# Reading an antibody interface with a Paenibacillus FeS cluster biogenesis protein

The starting design is an antibody Fv that sits with loops from both chains against its target, an FeS cluster biogenesis domain-containing protein from Paenibacillus.

Target: MYIHLTDAAAERLSSYDLAEGERFRLVYDAEGCGCAVSGVAALWLTNAPESDEREAQTNVGNVSIAYLQRHEVFFEDRLRLDYNPERRAFRLSSNGQIYGNGIDVIDRRAALRTPADAPR

Starting design: VH: EVQLVQSGAEVKKPGSSVKVSCKASGGSFSNYLYSWVRQAPGQGLEWMGVILPDNGFINYAQKFQGRVTITADESTSTAYMELSSLRSEDTAVYYCARFQKVKHTFSYLAYWGQGTLVTVSS VL: NFMLTQPHSVSESPGKTVTISCTRSSGSITGHRIQWYQQRPGSAPTTVIYDNSKRPSGVPDRFSGSIDSSSNSASLTISGLKTEDEADYYCQSHIIAPITVVFGGGTKLTVL

Computed backbone of the complex, before any changes:
């Protein structure tokens, strides 16, 4: 997966003060329970590793974006990530297709504290 | 060569349910999107929903939300569509179709089943 | 979501050229790719154009597709019309997030 970041997108992502182990992740956000599920493209700020996590290639050496191998089928191989400062939102697209116009960075660091063996 | 073979025609009463099967052969099953599309007599194509068996992702058209259930069985390479609370306007040919992948993602519905006529009459 | 609107029917003589339009109701036609399907009576649809303008293997080059931002529409053009081209034609688009498939209403092509 290759993601071309515009200058605005790269500047916006660089403005986050990331701690060790923190990263951005492009996800196809859907929750499955054996019921009907609907997915959306999202950017997560996360500190929890995933076994199928991969690094996307980008045009910017100081900004890293990960993705999940199981989500790759939902995205084309070459993407563009732009940022609109007026809307405070990212736009994800490819050549001839829009994935989303109002993408926010979703902070999952507090929400990702799920014990792997915790029953509930 | 990928082939999709659907279950046979059915005659149903109003208020009942129908479950149509779609068996895939000649290729990989689980890592493709399968769509269900129906066509009433003399009418156009109407999308009902889609499933990705590998990840279990499902989406339904708003019109059918609450009446349609789409499932897949990876062990038999078979997708299913169940439509409940049938009415006479549900009389249609029901197609399953599989998307072709282009550059890692789905592009167009390349493979279609032969269609299953469901007739709803009192 | 958006709708795709097609003329109900078009007709033209053998050897001539016909164009079938597909107009997007909201958002830009360039925002999601357009496919075209041919359906003969009693048969399942088959793909004649994908990704706005590309042909699957085995589809004759007299079938072409285009998009036009100014009219917010896609077009299927069939040149050198043959009687075997008489069929229903559907444009289709899809959204990936969430996965949503949209069909046009269909156009009956009559070759007189």
């Amino acid at each position: 997966m290759y993601i071309h970041l515009t200058d605005a997108a790269a500047e916006r992502l660089s403005s986050y003060d990331l701690a060790e182990g923190e990263r951005f992740r492009l996800v196809y956000d859907a929750e499955g329970c054996g019921c009907a599920v609907s997915g959306v493209a999202a950017l997560w700020l996360t500190n929890a590793p995933e076994s199928d996590e991969r690094e996307a290639q980008t045009n910017v050496g100081n900004v890293s974006i990960a993705y999940l191998q199981r989500h790759e089928v939902f995205f084309e191989d070459r993407l563009r990530l732009d940022y609109n400062p007026e809307r405070r939102a990212f736009r994800l697209s490819s050549n001839g297709q829009i994935y989303g116009n109002g993408i926010d960075v979703i902070d999952r660091r507090a929400a990702l504290r799920t014990p792997a063996d915790a029953p509930r | 060569e990928v082939q999709l073979v659907q279950s046979g025609a059915e005659v149903k009463k109003p208020g009942s349910s129908v479950k149509v099967s779609c068996k895939a052969s000649g290729g990989s099953f689980s890592n493709y999107l399968y769509s269900w599309v129906r066509q009433a007599p003399g009418q156009g194509l109407e999308w009902m929903g889609v499933i990705l068996p590998d990840n279990g992702f499902i989406n339904y058209a708003q019109k059918f939300q609450g009446r349609v259930t789409i499932t897949a069985d990876e062990s038999t390479s078979t997708a299913y569509m169940e439509l409940s609370s049938l009415r006479s306007e549900d009389t249609a040919v029901y197609y399953c179709a599989r998307f072709q992948k282009v550059k890692h993602t789905f592009s167009y519905l390349a493979y279609w089943g032969q269609g299953t006529l469901v007739t709803v009459s009192s | 979501n958006f709708m795709l609107t097609q003329p109900h029917s078009v007709s033209e003589s053998p050897g001539k050229t016909v164009t079938i339009s597909c107009t997007r109701s909201s958002g830009s036609i360039t925002g999601h790719r357009i496919q075209w399907y041919q359906q003969r009576p009693g048969s399942a649809p088959t793909t004649v154009i994908y990704d706005n303008s590309k042909r699957p293997s085995g589809v004759p080059d007299r079938f072409s597709g285009s998009i036009d931002s100014s009219s917010n529409s896609a077009s299927l053009t069939i040149s050198g019309l043959k009687t075997e081209d008489e069929a229903d034609y559907y444009c289709q688009s899809h959204i990936i997030a969430p996965i949503t498939v949209v069909f046009g209403g269909g156009t009956k092509l009559t070759v007189l």

Numbering runs sequentially along each chain. All structures and binding effects here are computed, not observed in experiments.

Heavy-chain L52 and F57 and light-chain I96 and I99 gather around F74 on a target helix. The light chain also hydrogen-bonds to the backbone of target I98 and forms a salt bridge with target E76. Each mutant is compared with the parent sequence, meaning the best design so far.

## Light-chain A97P

Problem: Light-chain A97, in CDR-L3, rests against target V40. Which binds more strongly, A97P or the parent sequence?

Solution: The parent sequence is predicted to bind far more strongly and is kept. The mutant cannot be placed reliably on the target. Proline restricts the backbone and removes its amide hydrogen, which may distort this loop.

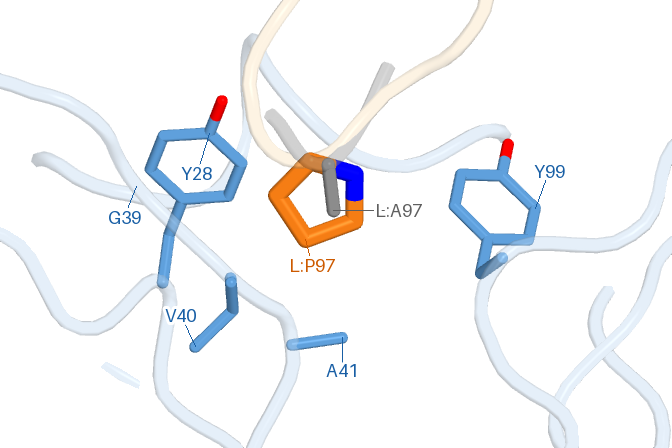
Light-chain A97P overlaid on the parent's pose near target Y28, V40 and Y99, with the old side chain gray, the new one orange and target residues blue. Each close-up shows one of several predicted models, with close polar atoms joined by dashes; only those that persist from model to model count as bonds in the text.

## Heavy-chain N55L

Problem: Heavy-chain N55, in CDR-H2, hydrogen-bonds to the backbone of target R70. Is N55L an upgrade for binding?

Solution: Yes, it is a predicted upgrade and becomes the parent sequence. Leucine trades the hydrogen bond for packing against target R70 and F74. A nonpolar side chain probably suits the aromatic ring and arginine's hydrocarbon stem.

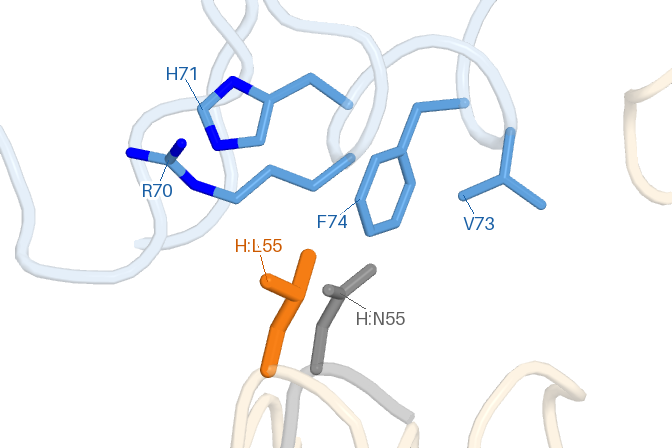
Heavy-chain N55L beside target R70, V73 and F74.

## Light-chain T30S/H94F

Problem: Light-chain T30 grazes target G96 and Q97, and light-chain H94 grazes Q97. How does T30S/H94F bind compared with the parent sequence?

Solution: It is predicted to bind more tightly, and both substitutions carry forward. The new residues still make only glancing contact. Elsewhere, heavy-chain N59 and Q65 reach target S38 and A36, while CDR-H3 loses some packing. These shifts neither clearly explain the gain nor single out either substitution.

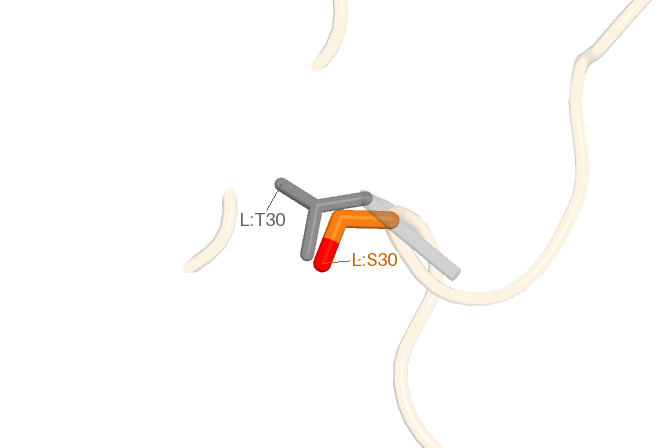
Light-chain T30S, with no target residue near enough to draw.

## Heavy-chain T105K

Problem: Heavy-chain T105, in CDR-H3, hydrogen-bonds to the backbone of target V73. Does the antibody bind better with T105K?

Solution: No, predicted binding is worse, so threonine stays. Lysine forms a salt bridge with target D77 and hydrogen-bonds to the backbone of E72 and F75, but contacts with target A36, V37 and S38 disappear elsewhere. Accommodating the long side chain may shift the antibody away from that loop.

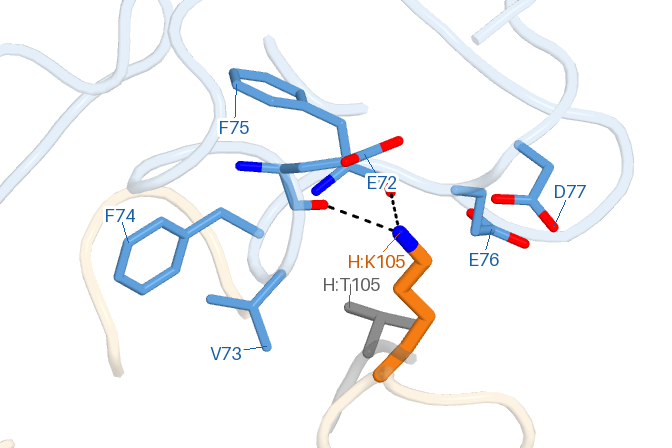
Heavy-chain T105K beside target residues E72 through D77.

## Heavy-chain F57Y and light-chain G31S

Problem: Heavy-chain F57 lies against target Y28, A30 and F74, while light-chain G31 shares a backbone hydrogen bond with target I98. Which binds more strongly, F57Y/G31S or the parent sequence?

Solution: Neither; they look equivalent in the prediction, and the parent sequence stands. Tyrosine exchanges target F74 for G39, while serine keeps the backbone bond and adds packing on I98. The substitutions may each be neutral, or they may cancel.

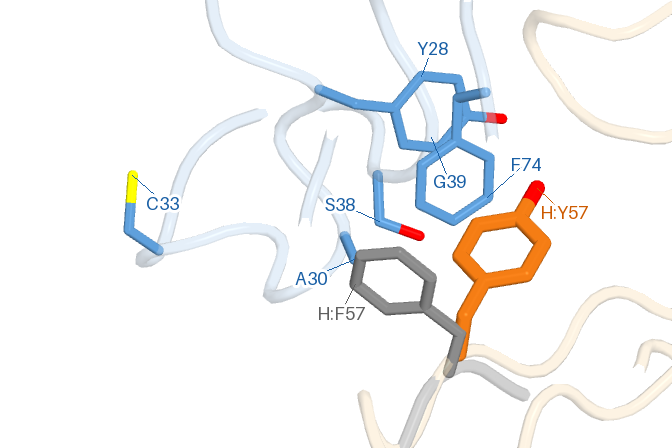
Heavy-chain F57Y among target Y28, A30, G39 and F74.

## Heavy-chain H104W and light-chain R33Q

Problem: Heavy-chain H104 touches target E72 and D77 and hydrogen-bonds to the F75 backbone. Light-chain R33 makes the salt bridge with target E76 and touches G96. Is H104W/R33Q an upgrade?

Solution: No, it is a large predicted downgrade and is dropped. No dependable bound arrangement emerges. Glutamine cannot form the salt bridge, and tryptophan may crowd an acidic patch, but their effects cannot be separated.

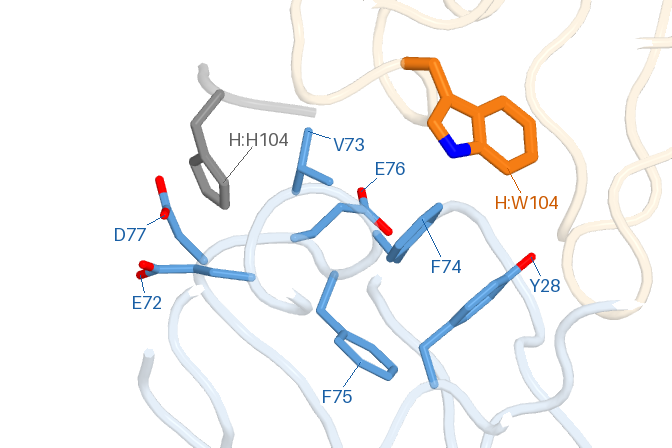
Heavy-chain H104W overlaid on the parent's pose near target E72, F75, E76 and D77.

## Heavy-chain F106D

Problem: Heavy-chain F106, in CDR-H3, leans on target V73. How does F106D bind compared with the parent sequence?

Solution: It is expected to bind far more weakly and is set aside. Its position on the target is uncertain. A likely cost is placing a charge, which prefers water, against a hydrophobic surface.

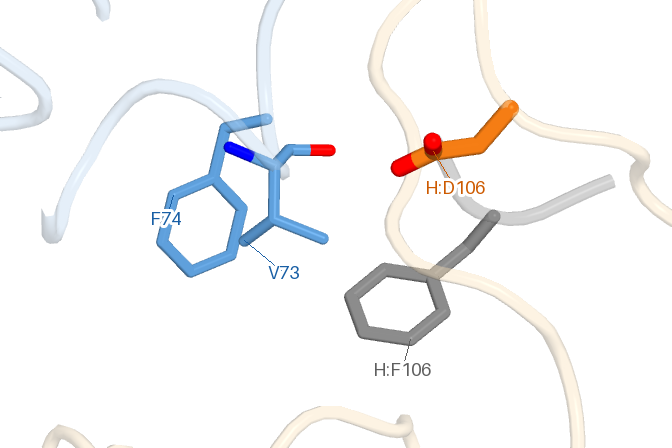
Heavy-chain F106D overlaid on the parent's pose beside target V73 and F74.

## Heavy-chain F106Y

Problem: F106Y adds a hydroxyl to the same heavy-chain ring beside target V73. Does the antibody bind better with it?

Solution: No, modelled binding is worse, and phenylalanine remains. Tyrosine touches both target V73 and F74, while heavy-chain N59 loses its hydrogen bond to target S38. Together with the aspartate result, this suggests that the site tolerates added polarity poorly.

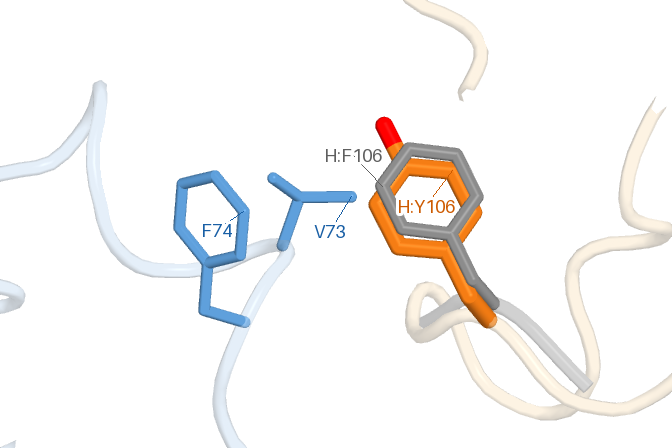
Heavy-chain F106Y next to target V73 and F74.

## Light-chain G31D/K54N

Problem: Light-chain G31, in CDR-L1, bonds backbone to backbone with target I98, whereas light-chain K54 has no lasting target contact. Which binds more strongly, G31D/K54N or the parent sequence?

Solution: The mutant is predicted to be stronger and becomes the parent sequence. Light-chain D31 makes backbone hydrogen bonds with target Q97 and I98 and packs against I98. Light-chain H32 and F94 also engage Q97, while N54 stays out of steady contact. Closer pairing with this target strand may explain the gain, though neither substitution is tested alone.

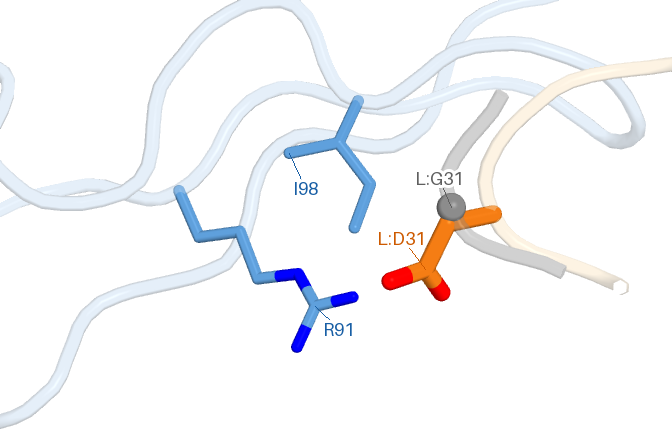
Light-chain G31D near target R91 and I98.

## Heavy-chain L52V/H104Y

Problem: Heavy-chain L52 presses on target F74, and heavy-chain H104 contacts target E72, F75 and D77. Is L52V/H104Y an upgrade?

Solution: No, it is a computed downgrade and is not kept. Valine still reaches target F74, but tyrosine retains only the D77 contact, losing the hydrogen bond to F75. Histidine may fit here better than larger rings, although the shorter valine could also contribute.

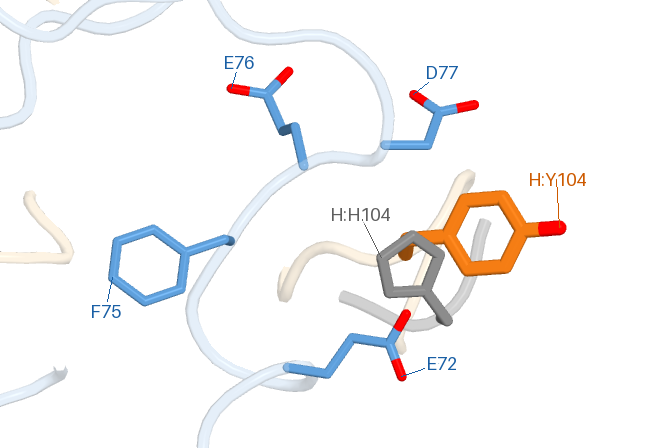
Heavy-chain H104Y beside target E72, F75 and D77.

## Light-chain I96T

Problem: Light-chain I96 nestles against target F74, Q97 and Y99, and its backbone hydrogen-bonds to Y28 and Q97. How does I96T bind compared with the parent sequence?

Solution: It is predicted to bind more weakly, so isoleucine stays. Threonine touches the same residues and still hydrogen-bonds to target Y28 and Q97. Being smaller and more polar, it probably fills the space between the aromatic rings less well.

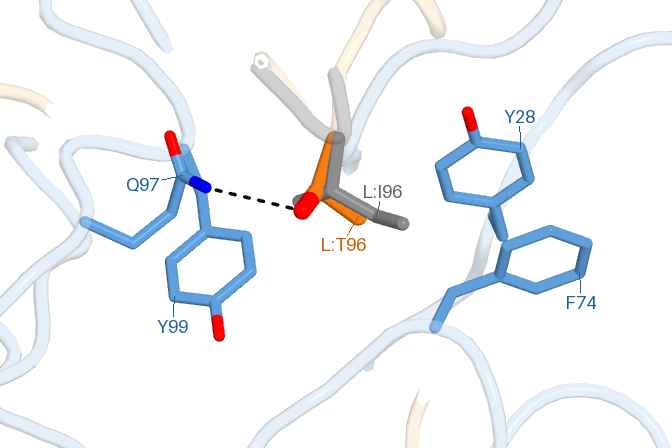
Light-chain I96T among target Y28, F74, Q97 and Y99.

## Heavy-chain F57V and light-chain F94Q

Problem: Heavy-chain F57 now contacts target Y28, S38 and G39, and the backbone of light-chain F94 hydrogen-bonds to target Q97. Does the antibody bind better with F57V/F94Q?

Solution: No, predicted binding is worse, and the pair is dropped. Valine touches target F74, while glutamine only brushes Q97. Light-chain D31 gains a salt bridge with target R91, but both it and light-chain H32 lose contacts with Q97. A looser hold on that strand may be the cost.

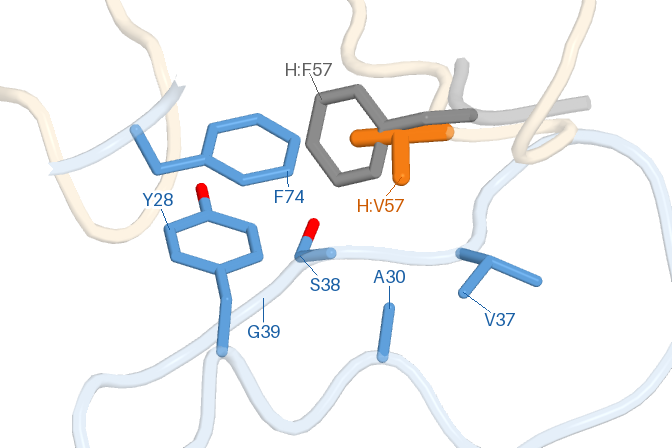
Heavy-chain F57V near target Y28, S38, G39 and F74.

## Heavy-chain K103R

Problem: Heavy-chain K103 only skims target D77. Which binds more strongly, K103R or the parent sequence?

Solution: Neither; their computed binding is about equal, and lysine stays. Arginine likewise hardly reaches target D77, so exchanging one positive side chain for another probably matters little at this edge.

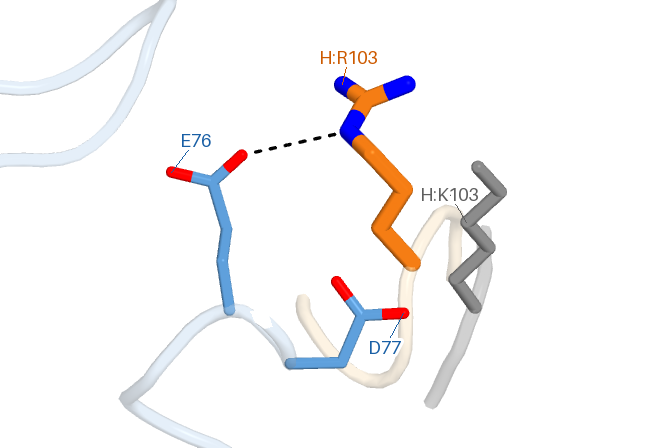
Heavy-chain K103R near target E76 and D77.

## Heavy-chain F57V

Problem: Heavy-chain F57 lies against target Y28, S38 and G39. Is F57V alone an upgrade?

Solution: Yes, it is a predicted upgrade and carries forward. Valine keeps only the Y28 contact. Heavy-chain H104 gains a hydrogen bond to target E72 and light-chain H32 packs against target I98, while heavy-chain T105 loses its bond to target V73. The smaller side chain may let other loops settle differently. Since F57V/F94Q comes from the same parent sequence, its loss points to light-chain F94Q.

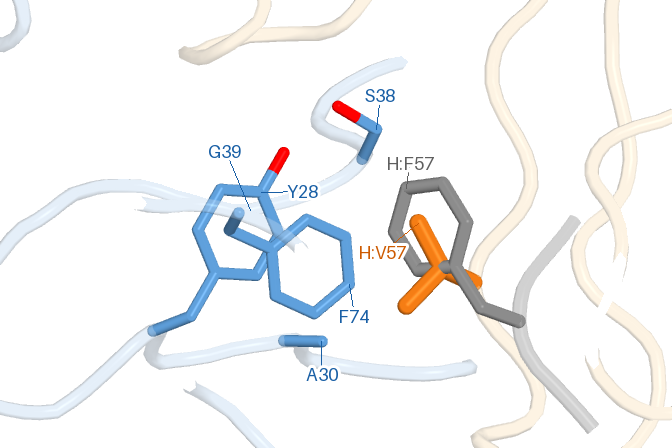
Heavy-chain F57V with target Y28, A30, S38, G39 and F74.

## Light-chain D31N/I99K

Problem: Light-chain D31 shares a backbone hydrogen bond with target Q97 and touches I98. Light-chain I99 lightly brushes target Y28 and F74. How does D31N/I99K bind compared with the parent sequence?

Solution: It is predicted to bind far more weakly and is discarded. Asparagine's backbone pairs with target I98, and lysine lies against Y28 and F74. Partly burying lysine's charge is a plausible penalty, but losing aspartate's charge may matter too.

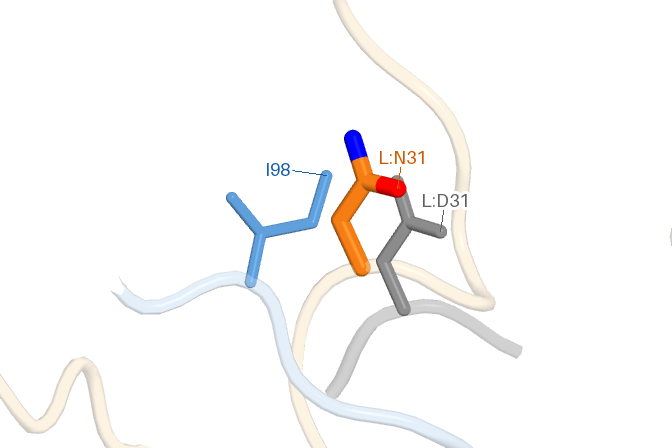
Light-chain D31N beside target I98.

## The resulting design and what the target favors

The best design carries heavy-chain N55L/F57V and light-chain T30S/G31D/K54N/H94F. It is predicted to bind far better than the starting design, with a confidently modelled interface.

Final design: VH: EVQLVQSGAEVKKPGSSVKVSCKASGGSFSNYLYSWVRQAPGQGLEWMGVILPDLGVINYAQKFQGRVTITADESTSTAYMELSSLRSEDTAVYYCARFQKVKHTFSYLAYWGQGTLVTVSS VL: NFMLTQPHSVSESPGKTVTISCTRSSGSISDHRIQWYQQRPGSAPTTVIYDNSNRPSGVPDRFSGSIDSSSNSASLTISGLKTEDEADYYCQSFIIAPITVVFGGGTKLTVL

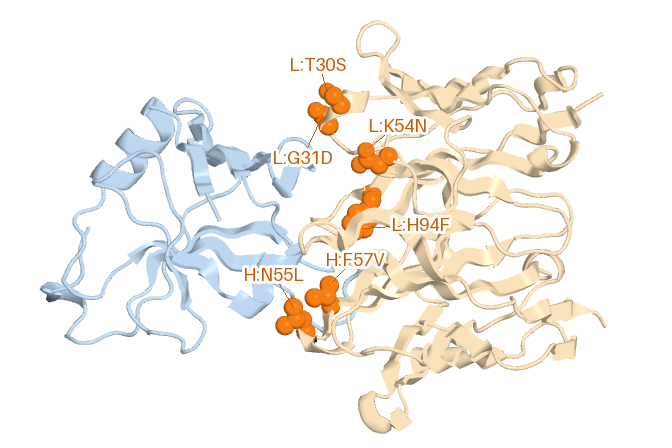
The final complex, with the target pale blue, the antibody pale orange and side chains that differ from the start as orange spheres.

The predictions favor nonpolar cover for target Y28, V73, F74 and Y99. That means leucines at heavy-chain 52 and 55, a compact valine at 57 and phenylalanine at 106, along with light-chain I96 and A97.

Around this patch, they favor heavy-chain H104 and light-chain R33 facing the acidic target residues E72, E76 and D77. Light-chain D31, H32 and F94 hold the target strand at Q97 and I98, largely through hydrogen bonds involving backbone atoms.

They disfavor polar replacements at heavy-chain 106 and light-chain 94 and 96, proline at light-chain 97 and lysine at heavy-chain 105. Larger rings at heavy-chain 104 and lysine at light-chain 99 are also suspect, though tested only in pairs. Extra local contacts do not guarantee better predicted binding, so judge each side chain by its effect on the whole interface.